# Designing a minibinder against a BPSL0067 family protein

The target was a BPSL0067 family protein from Alphaproteobacteria.

Target sequence: MPASSITRAALMVCALSCCLATQAMASQTFRAVYPEKLVGRVVANGQCVRFIQTVTSAPLTADWRAGAQVRGNHSIPPGTVIATFEADGTYTSRPGNHAAIYLSQTAEGIWVYDQWRGQPVHKRLIRFQATRGSAGDSKSNDGNLFRVVVSDPSIEVADSGQE

Starting binder sequence: VEEEDDEDDEDYNAGEIALFRERRRELREFQRRVRGSSDPAERERLFERFMRFIDANDERYRRLRRRR

The two are predicted to dock like this:
């Protein structure tokens, strides 16, 4: 019985892991098309979320949830939507969350495309280390606070309104 | 960077949500056409057409916001 019992126990453990993986697969990500073509342009009303909603199929921000940490995650495809979040993993304009298009990262920070009021779409480095005056800077200047934007699979079905 | 001026989805009415849905439909169509094209000039024309739609959609959005 030794080999057959071990195999059955391993299969049952795998089945439980599959159930957990099913819950983890309850999310989707969003990728931009041609974000570089918008550099220097003010998109819509100039707010960061309106840029994201122009170049990706990301849903309205009420449906955004915090996904994987960006820092140290080198598997994130270029063009992926990233953002800062509240402690409960939701996105609101208070207390000053930010969203951007991920390009790459180095030991120094995250390269993105983003815009904000008064700043057209541009490429910038969001640093991991505070430099001068970082206390009181918004979350948008701290690369450690960025997570991949995800949404719930029920939103993926309901966000067939992407049709 | 000042993210406090970003709009919260809780402030959107049904008309504004409809404009976002139109935007997403047009984006998906643009993406499909671009992926199906190997001609750089055609891809550029598709992008310009998409941006004209976005500019018009955003002007309609701004008019709805002013009425609030």
């Amino acid at each position: 019985m030794p080999a057959s019992s071990i195999t059955r126990a391993a299969l049952m453990v795998c089945a439980l892991s599959c159930c957990l993986a099913t819950q983890a697969m309850a999310s989707q990500t969003f990728r931009a098309v041609y974000p570089e073509k918008l550099v220097g342009r003010v998109v819509a009303n100039g707010q960061c979320v309106r840029f994201i909603q122009t170049v990706t199929s990301a849903p309205l921000t009420a449906d955004w949830r915090a996904g994987a940490q960006v820092r140290g995650n080198h598997s994130i495809p270029p063009g992926t939507v990233i953002a800062t979040f509240e402690a409960d993993g939701t996105y609101t304009s208070r207390p000053g969350n930010h969203a951007a298009i991920y390009l790459s990262q180095t030991a120094e920070g995250i390269w993105v495309y983003d815009q904000w009021r008064g700043q057209p779409v541009h490429k910038r480095l969001i640093r991991f280390q505070a430099t001068r005056g970082s206390a009181g800077d918004s979350k948008s200047n701290d690369g450690n606070l960025f997570r991949v934007v995800v949404s719930d699979p029920s939103i993926e079905v309901a966000d067939s309104g992407q049709e | 960077v000042e993210e406090e001026d970003d709009e919260d989805d809780e402030d959107y009415n049904a008309g504004e949500i409809a404009l976002f849905r139109e935007r997403r439909r047009e984006l998906r169509e643009f993406q499909r056409r671009v992926r199906g094209s190997s001609d750089p000039a055609e891809r550029e024309r598709l992008f310009e057409r998409f941006m004209r739609f976005i500019d018009a959609n955003d002007e309609r959005y701004r008019r709805l916001r002013r009425r609030r």

All structures and binding outcomes here were computed, not measured.

## Round 1: arginine 25 to aspartate, glutamate 44 to aspartate

These binder mutations were predicted to leave binding about the same and were not kept. Position 25, in the first helix, had no steady contact either way. In the second helix, the shorter Asp44 preserved the salt bridge to target Lys37.

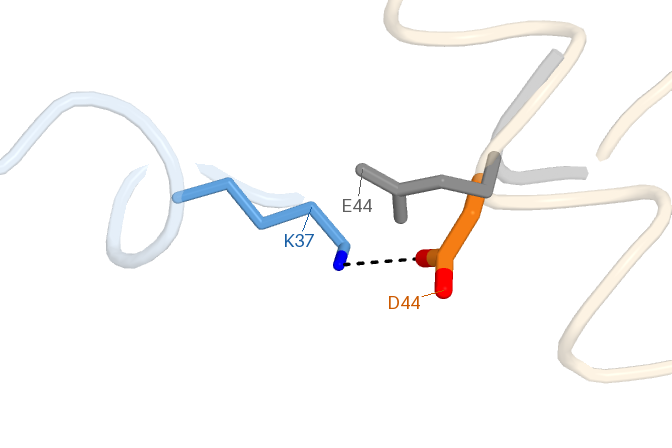
Glutamate 44 to aspartate beside target Lys37, with the old side chain gray, the new one orange and target residues blue. Each close-up shows one of several predicted models, with close polar atoms joined by dashes; the text counts only contacts that most of the models share.

## Round 2: glutamate 3 to aspartate, glutamate 7 to glutamine, valine 34 to phenylalanine

The trio was computed to be neutral and was set aside. In the binder's N-terminal loop, position 3 lost hydrogen bonds to target Ser138 and Ser140, and position 7 loosened against target Gln47. The larger Phe34, in the first helix, reached target Val33 as well as Tyr34, possibly compensating.

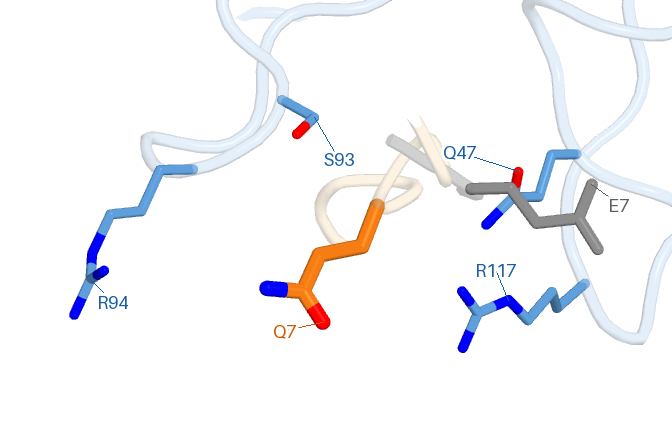
Glutamate 7 to glutamine near target Gln47, Ser93 and Arg94, with the old binder overlaid on the new pose.

## Round 3: arginine 24 to glutamate, aspartate 58 to asparagine

This variant was expected to be a weaker binder and was dropped. Arg24, in the first helix, had lain against target Pro59 and paired with Asp159, while second-helix Asp58 had touched target Ala44. The new complex could not be modelled reliably, but placing an acid near target Asp159 was a plausible problem.

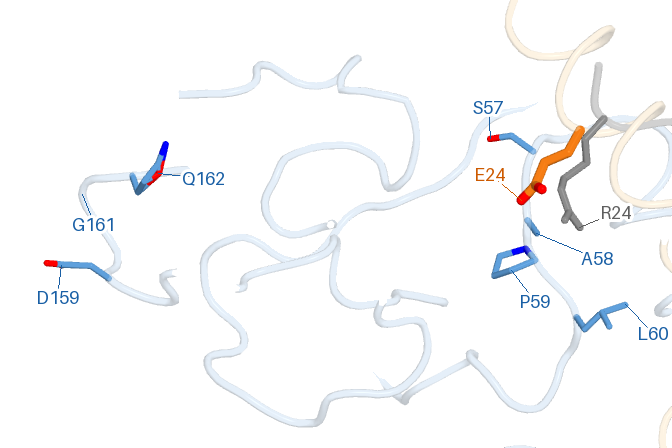
Arginine 24 to glutamate near target Pro59 and Asp159.

## Round 4: phenylalanine 20 to glutamate, phenylalanine 47 to glutamate

The pair was predicted to weaken binding greatly and was discarded. Phe20, in the first helix, had rested on target Arg50 and Leu60, and Phe47, in the second, on target Tyr34, Lys37 and Leu38. No dependable pose emerged, perhaps because charged groups suited these partly hydrophobic surfaces poorly.

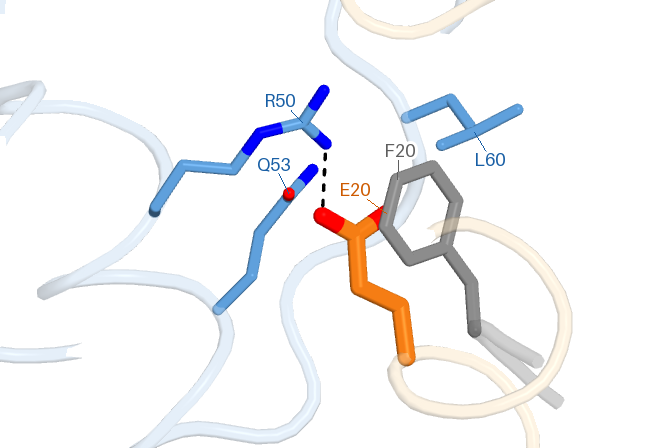
Phenylalanine 20 to glutamate near target Arg50, Gln53 and Leu60.

## Round 5: valine 1 to leucine, phenylalanine 20 to histidine

This variant was predicted to bind much more tightly and became the working design. Leu1 only grazed target Trp116, where valine had packed. His20 sat against target Pro59 and Leu60 instead of Arg50 and Leu60, and binder Asp9 and Arg23 gained hydrogen bonds to target Gln53. A smaller, more polar ring may have fitted better, though neither mutation was tested alone.

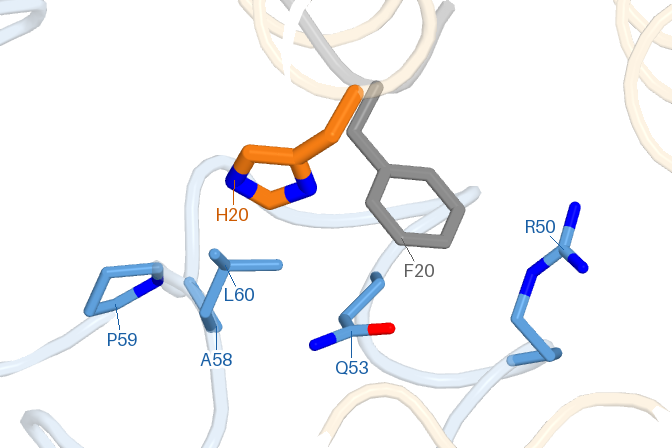
Phenylalanine 20 to histidine among target Arg50, Gln53, Pro59 and Leu60.

## Round 6: phenylalanine 30 to serine

The mutation was computed to be unfavorable, so Phe30 stayed. Its ring, in the first helix, had leaned on target Tyr34, whereas serine made no lasting contact. Losing hydrophobic bulk probably mattered.

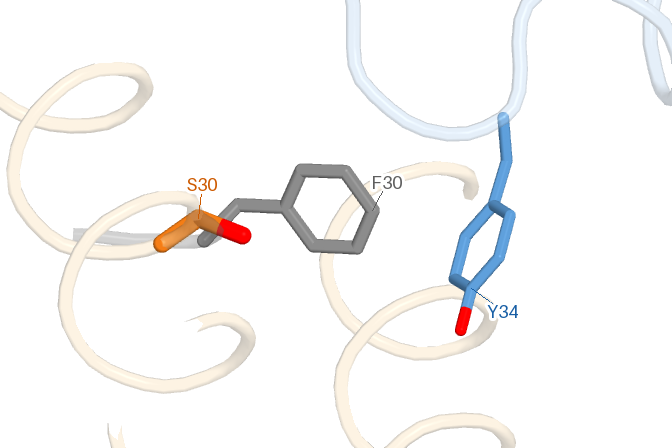
Phenylalanine 30 to serine beside target Tyr34.

## Round 7: asparagine 57 to phenylalanine

This change was predicted to be harmless but brought no gain and was not adopted. Neither side chain at this second-helix position engaged the target steadily, so the added ring had no evident partner.

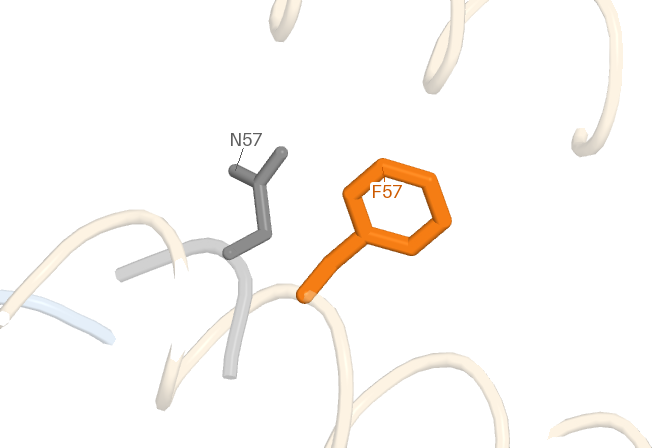
Asparagine 57 to phenylalanine, with no target residue close enough to draw.

## Round 8: glutamate 10 to lysine, tyrosine 12 to leucine, histidine 20 to phenylalanine

A much weaker binder was expected, and the working design stood. In the loop, Lys10 abandoned glutamate's contacts with target Thr92 and Ser93 for Ala62, and Leu12 barely reached target Leu60, which tyrosine had covered. Phe20 lost histidine's contact with target Pro59. That fitted a preference for histidine, although the loop changes could also have been responsible.

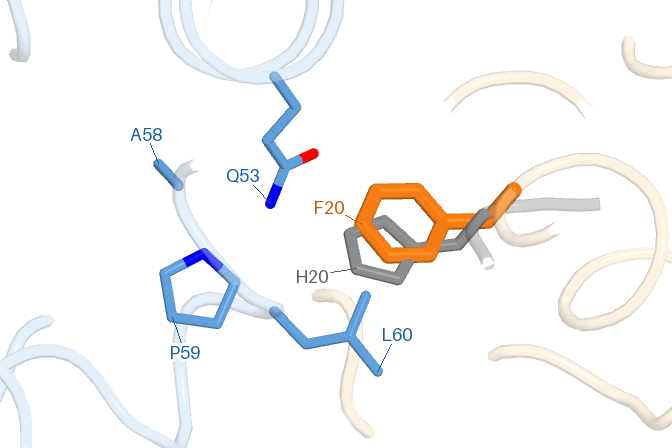
Histidine 20 to phenylalanine near target Gln53, Pro59 and Leu60.

## Round 9: aspartate 8 to serine, arginine 21 to asparagine, arginine 23 to histidine

These mutations were predicted to strengthen binding, and all three were carried forward. Loop residue Ser8 kept the hydrogen bond to target Ser93, while first-helix Asn21 largely withdrew from target Asp159. Arg23 had sat near the like charge of target Arg50. His23 likely relieved that repulsion, and it bonded to the backbone of target Thr54 as well as Gln53. Binder His20 also gained a hydrogen bond to the backbone of target Leu60.

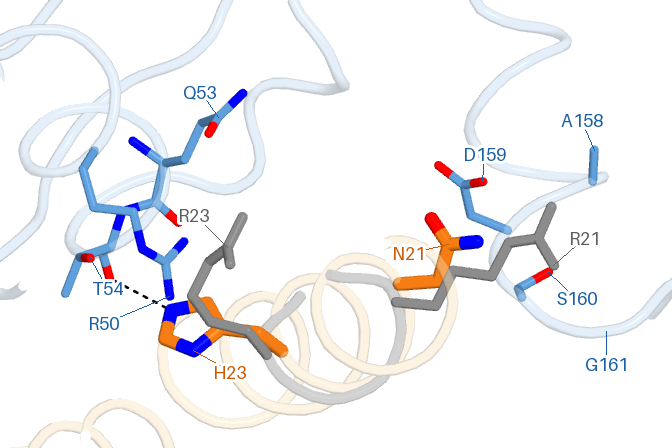
Arginine 23 to histidine and arginine 21 to asparagine near target Arg50, Gln53, Thr54 and Asp159.

## Round 10: aspartate 6 to isoleucine, glutamate 7 to aspartate, phenylalanine 30 to leucine

Predicted binding hardly moved, and the set was not kept. In the loop, Ile6 settled on target Ser93, which aspartate had only brushed, and Asp7 retained hydrogen bonds to target Asn45 and Gln47. Leu30 lost contact with target Val33 and Tyr34. Since serine there had been unfavorable, hydrophobic character may have mattered more than those particular contacts.

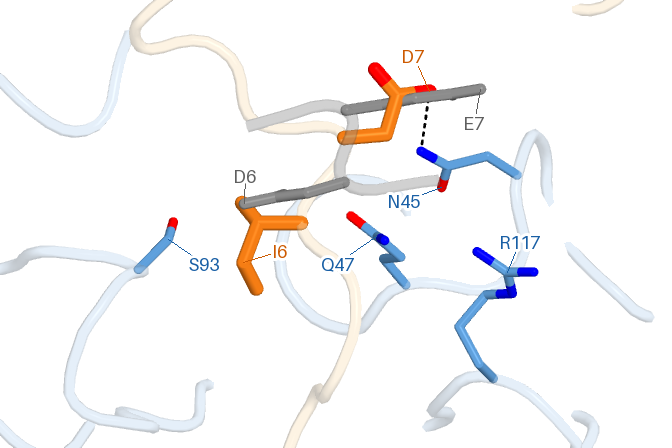
Glutamate 7 to aspartate and aspartate 6 to isoleucine near target Asn45, Gln47, Ser93 and Arg117.

## Round 11: glutamate 7 to serine, asparagine 21 to tyrosine, arginine 43 to lysine

The combination was predicted to be harmful and was rejected. Ser7 traded hydrogen bonds to target Asn45 and Gln47 for contact with Val49, and Tyr21 merely skimmed target Leu60. In the second helix, Lys43 touched target Tyr34 but lost a backbone hydrogen bond to it. The missing bonds may explain the decline.

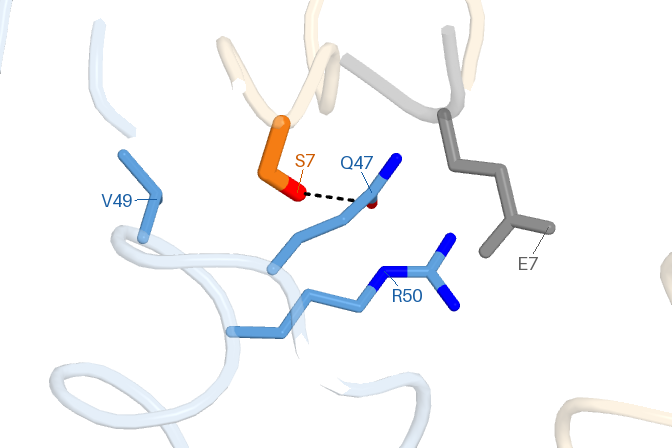
Glutamate 7 to serine near target Gln47, Val49 and Arg50, with the old binder overlaid on the new pose.

## Round 12: arginine 35 to aspartate

This mutation was predicted to be helpful and joined the working design. Late in the first helix, Arg35 had lacked a steady partner, whereas Asp35 formed a salt bridge with target Arg31. Complementary charge was the likely reason for the gain.

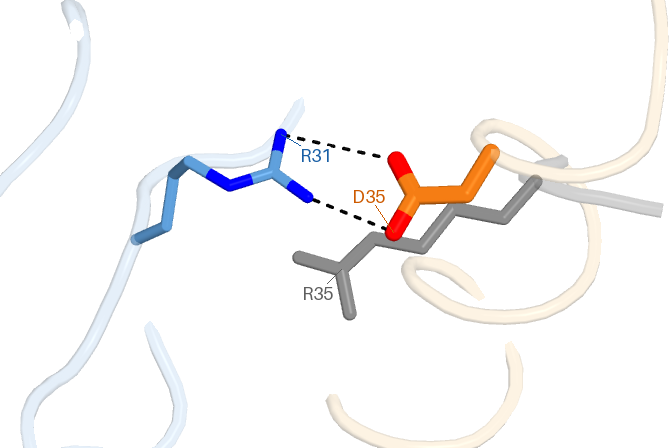
Arginine 35 to aspartate beside target Arg31.

## Round 13: glutamate 3 to valine, arginine 24 to histidine, leucine 27 to methionine

The variant was predicted to bind more weakly and was dropped. Val3 found new contacts, including target Trp116, while first-helix Met27 lost those with target Val33 and Val55. His24 kept a hydrogen bond to the backbone of target Ser57 but gave up arginine's salt bridges to Glu156 and Asp159. As in round 3, removing that positive charge was a likely cost.

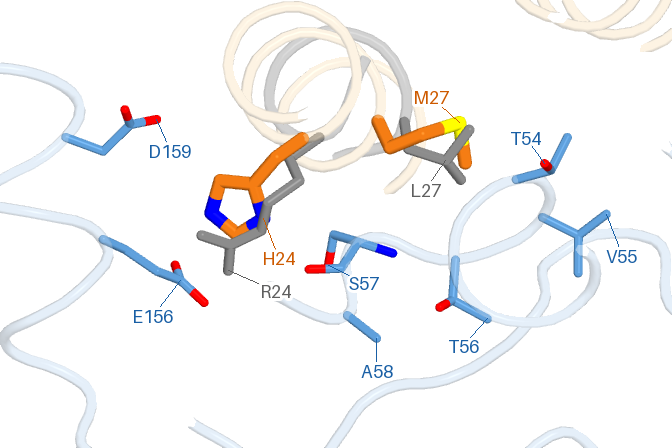
Arginine 24 to histidine and leucine 27 to methionine near target Val55, Ser57, Glu156 and Asp159.

## Round 14: glutamate 7 to aspartate

Alone, this mutation was computed to make little difference, and Glu7 remained. The shorter acid lost the hydrogen bond to target Asn45, suggesting that this bond was dispensable by itself.

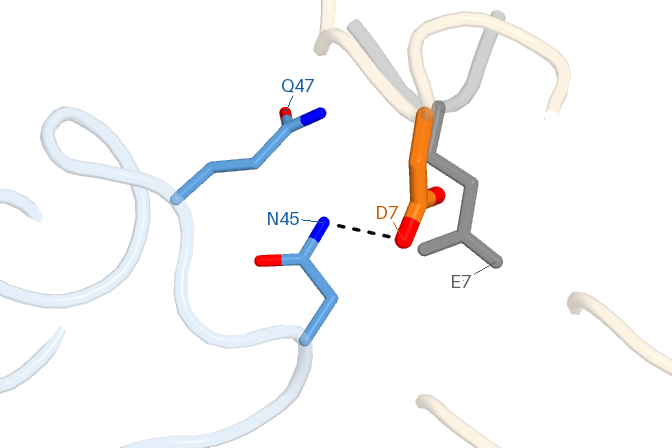
Glutamate 7 to aspartate near target Asn45 and Gln47.

## Round 15: histidine 20 to isoleucine, valine 34 to asparagine

Together these were predicted to weaken binding, and neither was kept. Ile20 still touched target Leu60 but could not hydrogen-bond to its backbone, and it lost target Gln53 and Pro59. Asn34 added a hydrogen bond to target Tyr34, while binder residues 43, 47 and 50 lost interactions with that tyrosine. Either site could have contributed.

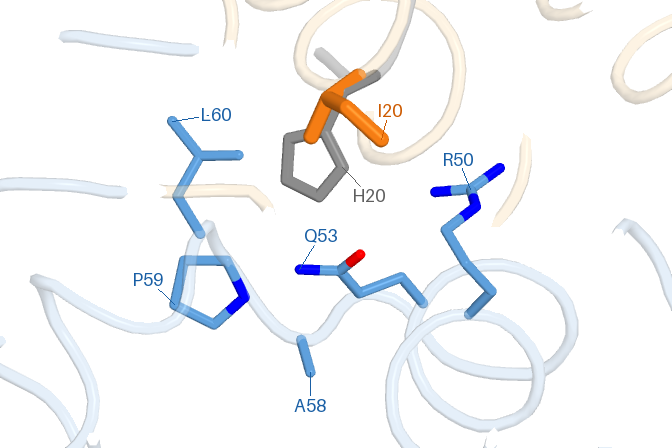
Histidine 20 to isoleucine near target Gln53, Pro59 and Leu60.

## Round 16: leucine 27 to valine, valine 34 to phenylalanine, tyrosine 61 to arginine

The result was expected to be a stronger binder and became the working design. The smaller Val27 kept target Thr56 and Ser57 but released Val33 and Val55, while binder Phe34 and Phe30 picked up target Val33. Second-helix position 61 remained peripheral, shifting from target Arg50 toward Ala44 and Asn45. Phe34 had appeared in a neutral set in round 2, so any benefit may have depended on its neighbors.

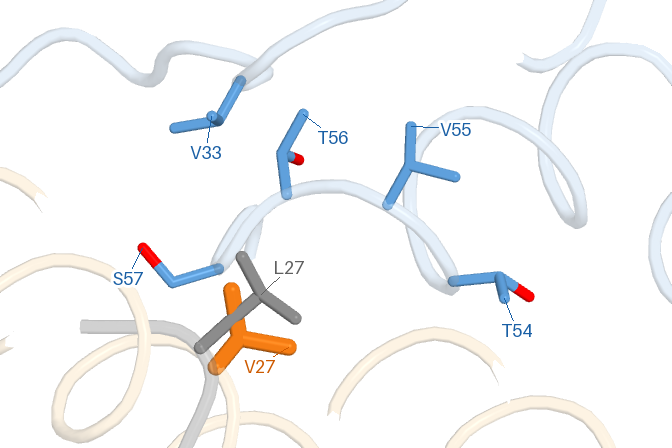
Leucine 27 to valine near target Val33, Val55, Thr56 and Ser57.

## Round 17: glutamine 31 to arginine, arginine 43 to glutamate, phenylalanine 47 to tyrosine

These changes were computed to be unfavorable and were not adopted. In the first helix, Gln31 had bonded to the backbone of target Arg31. Its replacement bonded to target Ala32 instead and brought two positive charges together, a plausible penalty. Glu43 gained a backbone hydrogen bond to target Tyr34, and Tyr47 kept phenylalanine's contacts.

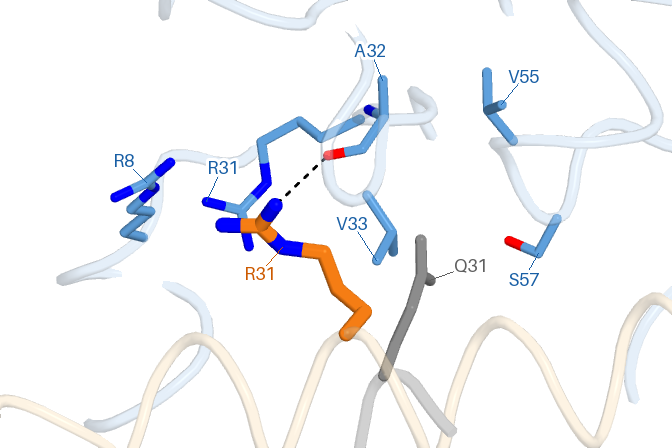
Glutamine 31 to arginine near target Arg31, Ala32 and Val33.

## What this target wants

The best design came from round 16 and was predicted to bind far more tightly than the start.

Final binder sequence: LEEEDDESDEDYNAGEIALHNEHRREVREFQRRFDGSSDPAERERLFERFMRFIDANDERRRRLRRRR

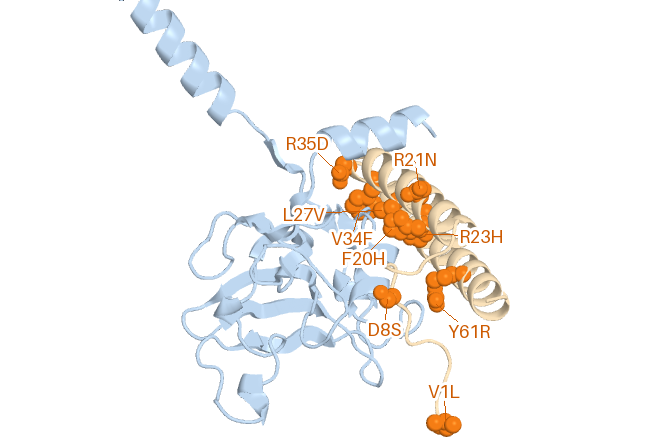
The final complex, with the target pale blue, the binder pale orange and side chains that differ from the start as orange spheres.

The predictions favored matched charges: binder Arg24 facing target Glu156 and Asp159, and binder Asp35 facing target Arg31. They also favored histidines at binder positions 20 and 23, combining packing with hydrogen bonds to the backbone of target Leu60 and Thr54. Only Asp35 among these was tested alone.

Hydrophobic side chains were favored at binder positions 27, 30, 34 and 47, along target Thr56, Ser57, Val33 and Tyr34. The binder's loop held on mainly through polar residues 7 to 10, which bonded to target Asn45, Gln53, Thr61 and Ser93, with its Tyr12 covering target Leu60.

The predictions argued against positive charge near target Arg31 or Arg50, a small polar residue at binder position 30, and replacing the binder's His20 or Arg24. Adding a ring where the target was out of reach brought no predicted gain.